# Reshaping a minibinder against a Bacteroidales glycosyltransferase

The surface our binder covered had an exposed strand edge, with aromatic side chains nearby and a partly polar helix to one side. It belonged to a family 2 glycosyltransferase from Bacteroidales, possibly just one domain of the protein.

The target sequence: MNMRQPLVSINITTYNSSKFIIETLESAKMQTYQNIELIVSDDSSVDNTVELCRKWIEKNRERFVRCKVITVEKNTGIAANCNRAMNASNGEWIKELAGDDIFLPNCVEDNINYVMAHPEINILFSNMIHFNDTFCQQNIVNNATLHKKLNIFSLWVQKDN

The starting binder, 63 residues long: MKQIAVKVELYEDEDGNLRAEVTPVEVAEESPDNLEQVLFEIELFYRSRTGRPVRAFFREDEL

A model of the two together, with the target as the first chain:
């Protein structure tokens, strides 16, 4: 019986995400699972996204075993941005999300417990709350209604070292 | 919270094409549109990682 707690990388990709990025970062902080590293990979935002991320991380670094902010000088597109975060991550499991997604406080713990009980799984899709301008104005609400209209899934992958 | 759990095995077929064989672990009662979206997301993920086109498919005897 192994009670080990694998390292999870939360990989947040950003591009002009200033409206929602703090809520996304707070949802990572609020996870009940403790063994988390945080990777933020920015695709050359022209708003204050990177400044917000760096300031937030400075105040919250102790929550994570490791934090990293990756920046580039020119926009490269979502695929390249995701790959930079993946290449920088050390986690056994990777949770990918955009800088305007959030997830519930028990998400990482529940997902890890599930995949540890099903060792054959290497990819898990789970629902998440996605912000838009309407949600910003109305506070965060249960995402069930939006997910019925938008099939939004967060991607978990087991990193193949 | 509804989730879709799979095992994906990436391999190169005899013609040199990348294939992603998807074995469902928890996909029961999902709509065909959701299952098609899962295959699309898997193809996109592995195309991003490998730089090559990838075709994903559910393992027939597990669906």
């Amino acid at each position: 019986m192994n009670m080990r707690q694998p390292l999870v990388s939360i990989n947040i990709t950003t591009y002009n995400s200033s409206k929602f990025i703090i809520e996304t970062l707070e949802s990572a902080k609020m996870q009940t699972y403790q063994n988390i590293e945080l990777i933020v990979s920015d695709d050359s935002s022209v708003d204050n996204t990177v400044e917000l991320c760096r300031k937030w991380i400075e105040k919250n670094r102790e929550r994570f075993v490791r934090c990293k902010v990756i920046t580039v000088e020119k926009n490269t597109g979502i695929a390249a941005n995701c790959n930079r975060a993946m290449n920088a991550s050390n986690g056994e499991w990777i949770k990918e999300l955009a800088g305007d997604d959030i997830f519930l406080p028990n998400c990482v713990e529940d997902n890890i417990n599930y995949v540890m009980a099903h060792p054959e799984i290497n990819i898990l899709f789970s629902n998440m709350i996605h912000f838009n301008d309407t949600f910003c104005q109305q506070n965060i609400v249960n995402n069930a209604t939006l997910h019925k209209k938008l099939n939004i899934f967060s991607l978990w992958v087991q990193k193949d070292n | 919270m509804k989730q879709i759990a799979v095992k994906v095995e990436l391999y190169e077929d005899e013609d040199g094409n990348l294939r992603a064989e998807v074995t469902p672990v928890e996909v029961a009662e999902e709509s065909p549109d959701n299952l098609e979206q899962v295959l699309f997301e898997i193809e996109l993920f592995y195309r991003s990682r490998t730089g090559r086109p990838v075709r994903a498919f559910f393992r027939e005897d597990e669906l």

Every structure and outcome here was computed by comparing predicted interfaces, and none was measured.

The binder's first strand paired with the target's backbone at Asn122, Ile123 and Phe125, while its helix lay across the target's Phe125 and Met86. Each round changed binder residues in the best design so far, which we'll call the reference.

## Round 1: Ala5→Lys, Lys7→Met, Glu26→Gln, Ser48→Leu

Ala5 sat against the target's Tyr114 and Ile121, and Lys7 against its Glu120. Glu26 and Ser48 hydrogen-bonded to target Tyr114 and Asn83, respectively.

Taken as a set, the changes appeared to disfavor predicted binding strongly. No reliable pose emerged. Lysine may have crowded alanine's niche, though any of the four could have been responsible.

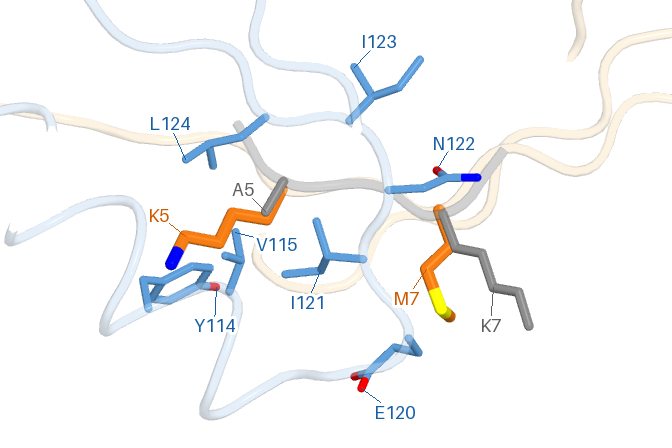
Ala5→Lys and Lys7→Met on the earlier pose, near target Tyr114, Glu120 and Ile121, with old side chains gray, new ones orange and target residues blue. Throughout, dashed lines are the polar contacts of just the one model drawn; a bond that most other predictions lack is treated as absent in the text.

## Round 2: Gln3→His, Val38→Ala

Gln3 touched the target's Leu124, and Val38 its Phe125.

In the model, this pair rendered the binder stickier, and it became the reference. His3 now also reached target Tyr114 and Ser126, while Ala38 still met Phe125. The flat histidine ring probably covered more surface, although alanine may have helped too.

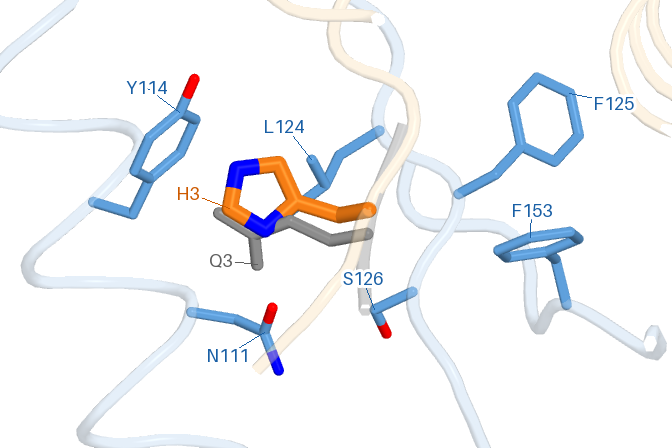
Gln3→His beside target Tyr114, Leu124 and Ser126.

## Round 3: Asn34→Trp, Ser48→Lys

Asn34 rested on the target's Asn151 and Phe153. Ser48 hydrogen-bonded to target Asn83 and to the backbone of Ala79.

The pair was unfavorable for predicted binding, and we kept the reference. Trp34 touched only Phe153. Lys48 retained a backbone bond to Asn83 but lost serine's other hydrogen bonds, which suggested that a short hydroxyl suited this spot.

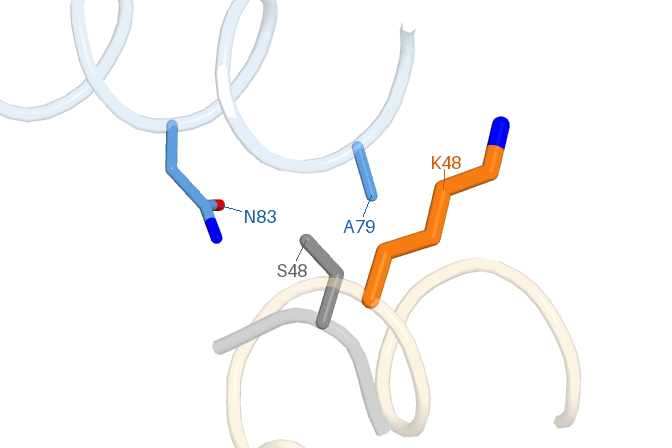
Ser48→Lys beside target Ala79 and Asn83.

## Round 4: Lys2→Ser, Phe45→Tyr

Lys2 only grazed target residues 125 to 127. Phe45 lay on the target's hydrophobic Met86, Leu155 and Val157.

Once both changes were in, expected affinity was essentially unchanged, so neither was kept. Ser2 remained peripheral. Tyr45 held Met86 and Val157 without Leu155, so either ring seemed able to cover the patch.

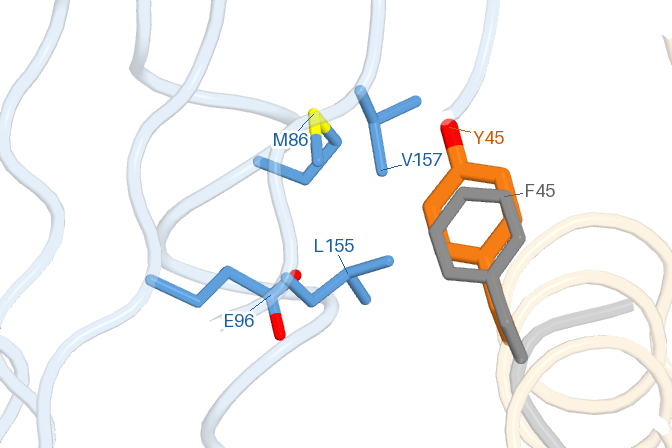
Phe45→Tyr among target Met86, Leu155 and Val157.

## Round 5: His3→Tyr, Val8→His, Glu30→Ala, Tyr46→Val

His3 lay on the target's Tyr114, Leu124 and Ser126. Val8 and Tyr46 both touched target Ile123, with Val8 also bonding to Asn122 through its backbone. Glu30 brushed target Phe153.

Under these changes, predicted binding was far worse, and they were dropped. The model found no convincing placement. Disturbing two neighbors of Ile123 at once was one possible cause.

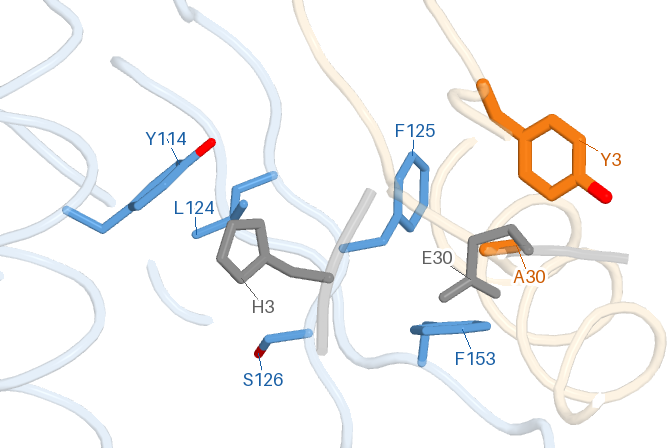
His3→Tyr and Glu30→Ala on the earlier pose, near target Tyr114, Leu124 and Phe153.

## Round 6: Val8→Ala, Pro24→Leu, Val25→Ile, Ser31→Leu

Val8 met the target's Asn122 and Ile123, and Val25 its Glu120 and Ile121. Pro24 and Ser31 had no lasting target contact.

Together, the four appeared to favor predicted binding, giving us a new reference. Ala8 kept the backbone bond but left Ile123, Ile25 kept valine's partners, and neither leucine engaged the target. The contacts did not explain the gain.

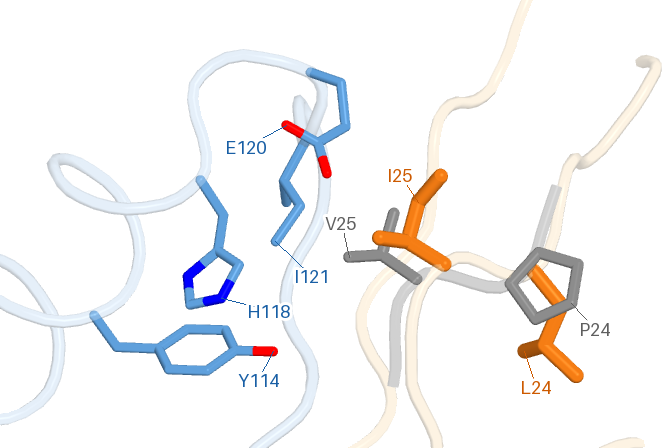
Val25→Ile and Pro24→Leu near target Glu120 and Ile121.

## Round 7: Ala38→Met, Glu41→Asp, Ile42→Leu, Arg49→Ser

Ala38, Glu41 and Ile42 surrounded the target's Phe125, with Ile42 also touching Ile123. Arg49 lay along target Met86 and hydrogen-bonded to Asn83 and Asn87.

These changes rendered the modelled binder far less sticky, and the reference stood. There was no trustworthy pose to inspect. Serine presumably could not match arginine's reach, but the packing around Phe125 had been altered too.

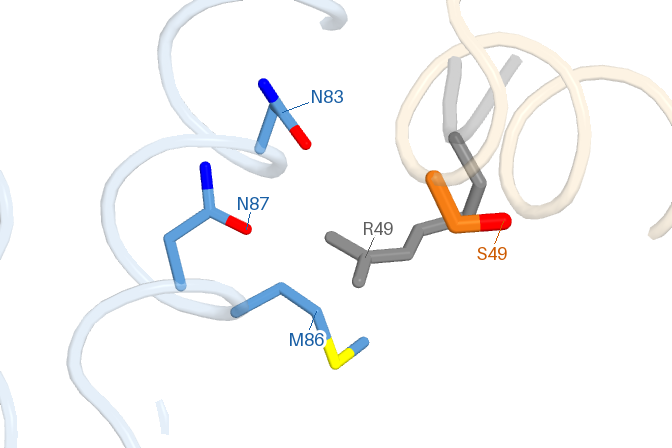
Arg49→Ser near target Asn83, Met86 and Asn87.

## Round 8: Glu30→Asp, Ala38→Asp, Glu41→Asp

Glu30 had no regular partner, while Ala38 and Glu41 flanked the target's Phe125.

The trio was strongly unfavorable for predicted binding and was discarded. The binder shifted, Asp41 no longer held Phe125, and the binder's Ile4 and Asn34 lost target Phe153. Asp38 put a charge against Phe125, probably at the cost of shedding water, and aspartate lacked the reach of Glu41.

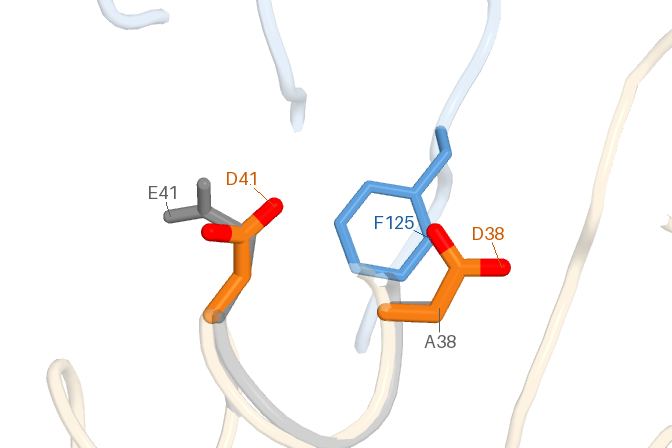
Glu41→Asp and Ala38→Asp at target Phe125, with the old binder laid onto the new pose.

## Round 9: Glu26→Asp, Phe45→Tyr

Glu26 both leaned on and hydrogen-bonded to the target's Tyr114. Phe45 covered target Met86 and Val157.

With these in the sequence, predicted affinity stayed about level, and so the reference stayed too. Asp26 kept the bond without the packing, and Tyr45 kept both partners. The carboxylate and the ring were apparently what mattered.

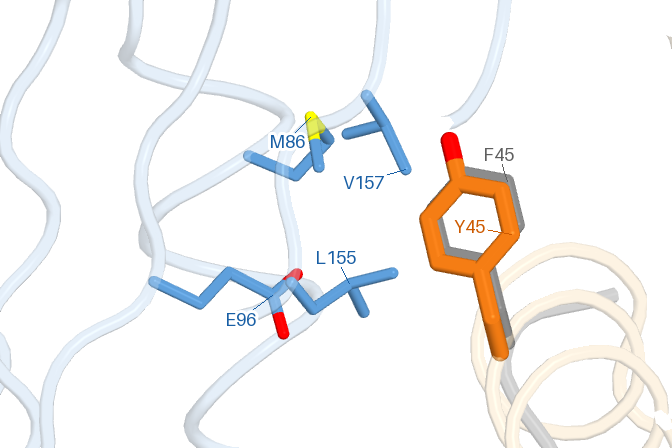
Phe45→Tyr near target Met86 and Val157.

## Round 10: Ala8→Ser, Ile25→Gln, Ala38→Leu, Phe45→Leu

Ala8 bonded to the target's Asn122, and Ile25 touched its Glu120 and Ile121. Ala38 met target Phe125, and Phe45 met Met86 and Val157.

Under this set, computed binding was much worse, and nothing was kept. The first three positions retained their partners, but Leu45 moved to target Ile123, His147 and Leu150, and the binder's Ile4 lost its packing on Phe125. Losing the ring at 45 or adding bulk at 38 may have unsettled the fit.

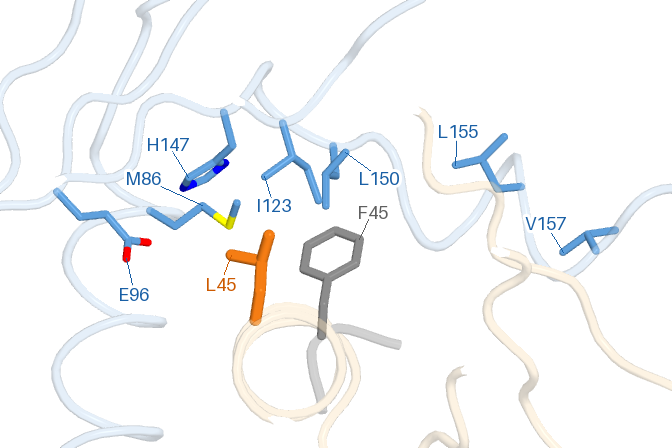
Phe45→Leu with target Met86, Ile123, His147, Leu150 and Val157.

## Round 11: Ile4→Met, Glu26→His, Ser48→Lys, Arg49→Trp

Ile4 paired with the target's Phe125 backbone and touched both that ring and Phe153. Glu26 bonded to target Tyr114, Ser48 to Ala79 and Asn83, and Arg49 to Asn83 and Asn87.

Taken together, the changes appeared to disfavor predicted binding heavily, leaving the reference in place. No dependable complex formed in the model, perhaps because three polar anchors were replaced at once.

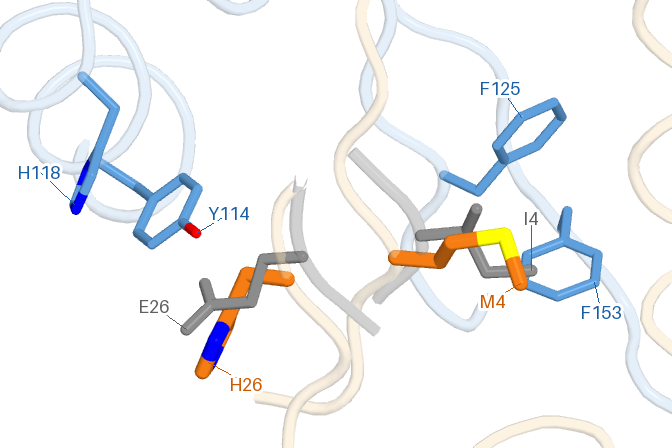
Ile4→Met and Glu26→His near target Tyr114, Phe125 and Phe153.

## Round 12: His3→Phe, Ala5→Gly, Asn34→Leu, Ala38→Val

His3 hydrogen-bonded to the target's Tyr114 and touched Leu124 and Ser126. Ala5 met target Tyr114 and Ile121, Asn34 met Phe153, and Ala38 met Phe125.

The modelled binder came out no more or less sticky, and we set it aside. Phe3 lost the bond but added target Asn111, Gly5 made only glancing contact, Leu34 stayed on Phe153, and Val38 gained it. Gains and losses may have cancelled.

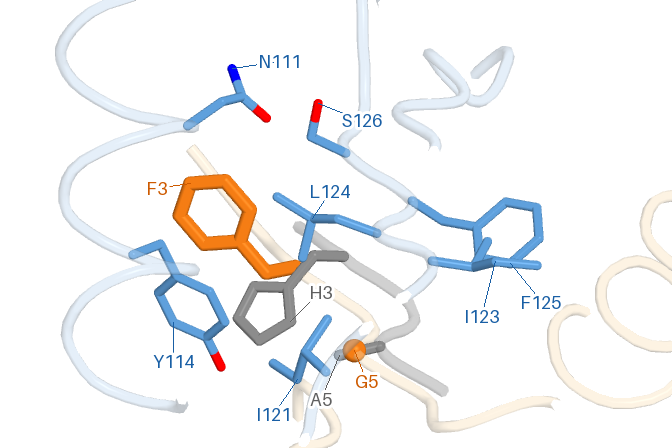
His3→Phe and Ala5→Gly near target Asn111, Tyr114 and Ile121.

## Round 13: Pro32→Leu, Asn34→Tyr, Phe45→Tyr

Pro32 had no steady hold on the target. Asn34 touched target Phe153, and Phe45 touched Met86 and Val157.

This combination was favorable for predicted binding and became the reference. Tyr34 spanned target Asn151 and Phe153, and the binder's His3 switched its hydrogen bond from Tyr114 to Asn111. Tyr45 kept the same partners and had twice appeared in neutral rounds, so Tyr34 was a likelier contributor. Leu32 made no lasting contact but could have acted through the helix.

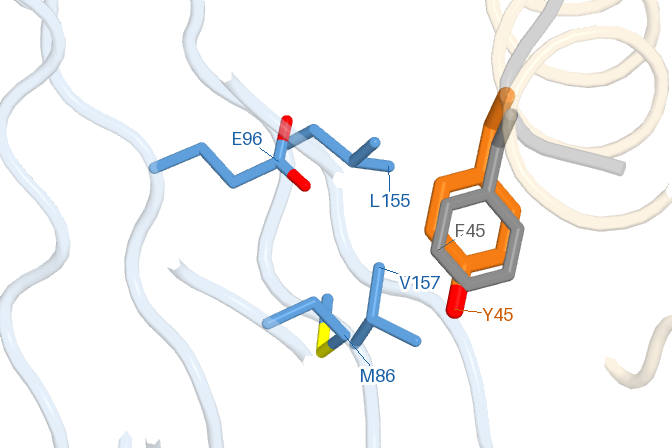
Phe45→Tyr beside target Met86 and Val157.

## Round 14: His3→Tyr, Lys7→His

His3 bonded to the target's Asn111 and lay on Tyr114, Leu124 and Ser126. Lys7 touched target Glu120.

Once these were in, expected affinity hardly moved, and the reference remained. Tyr3 reproduced histidine's contacts, while His7 bonded to the backbone of Glu120 and touched Asn122. Position 3 seemed to accept several rings, making Tyr3 an unlikely sole culprit in round 5.

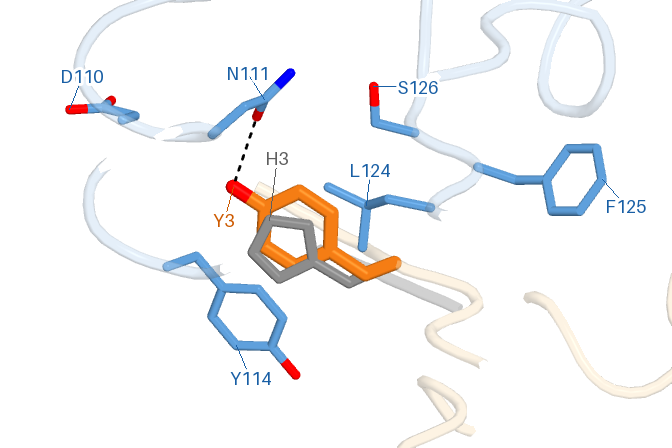
His3→Tyr among target Asn111, Tyr114, Leu124 and Ser126.

## Round 15: Lys2→Arg, Ala8→Gln

Lys2 skimmed target residues 125 to 127. Ala8 bonded to the target's Asn122 and was again touching Ile123.

Under this pair, predicted binding was far worse, so both were dropped. Yet Arg2 gained packing and a backbone bond with target Asn127, and Gln8 kept alanine's contacts. The contacts left the loss unexplained, though every polar residue tried at position 8 had come in a much poorer design.

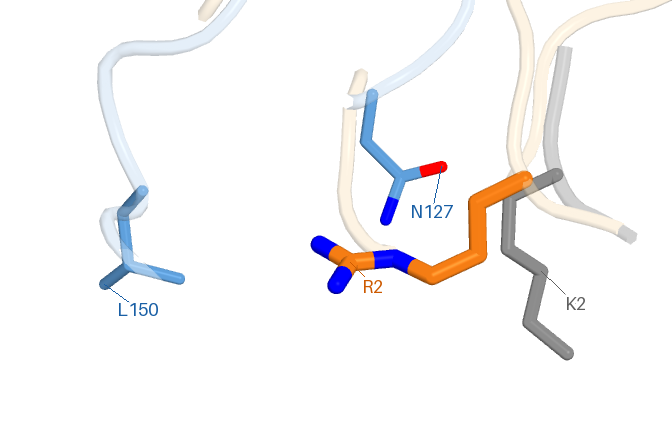
Lys2→Arg near target Asn127 and Leu150.

## Round 16: Glu26→Asp, Leu32→Arg, Gln37→Glu

Glu26 leaned on and bonded to the target's Tyr114, Leu32 had no regular partner, and Gln37 touched target Phe153.

As a group, these appeared neutral for predicted binding and were not adopted. Asp26 again kept its bond, Arg32 stayed unengaged, and Glu37 only brushed Asn151 and Phe153. The contacts given up, including the bond from binder His3 to target Asn111, were apparently dispensable.

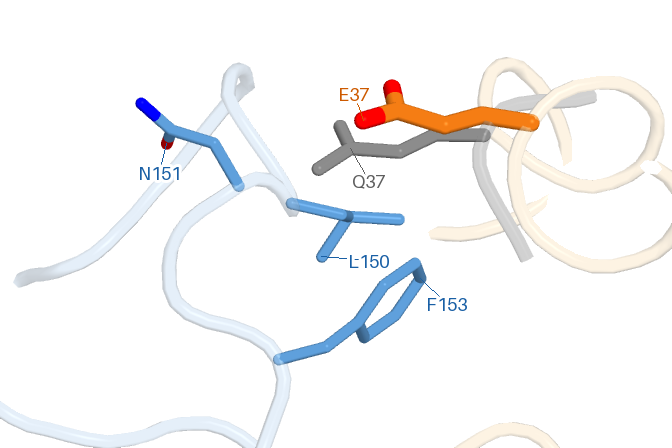
Gln37→Glu near target Asn151 and Phe153.

## The overall best design

The best design came from round 13 and carried the changes from rounds 2, 6 and 13. Its predicted binding was far better than the start's, with a confidently modelled interface.

Its sequence: MKHIAVKAELYEDEDGNLRAEVTLIEVAEELLDYLEQALFEIELYYRSRTGRPVRAFFREDEL

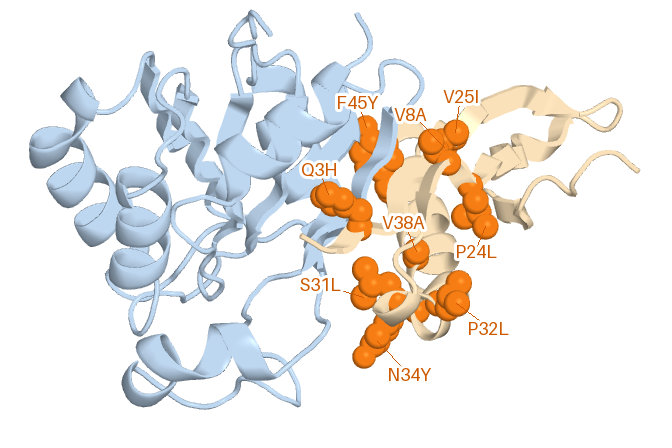
The final complex, with the target pale blue, the binder pale orange and side chains that differ from the start as orange spheres.

## What this target wanted

Because changes always came in groups, these preferences were inferences. The predictions favored a binder strand whose positions 4, 6 and 8 hydrogen-bonded to the target's Phe125, Ile123 and Asn122. Along it, they favored a ring at 3, the branched Ile4 and Val6, and small nonpolar residues at 5 and 8. Nearby, Ile25 covered target Ile121, and an acid at 26 bonded to target Tyr114.

On the binder's helix, they favored alanine or valine at 38, with Glu41 and Ile42, around target Phe125. Tyrosine at 34 suited target Asn151 and Phe153, and phenylalanine or tyrosine at 45 suited Met86 and Val157. Ser48 and Arg49 supplied hydrogen bonds to the target's helix at Ala79, Asn83 and Asn87.

The predictions went against designs with polar residues at 8, larger or charged ones at 38, aspartate at 41, leucine at 45, or any tested replacement of Ser48 or Arg49.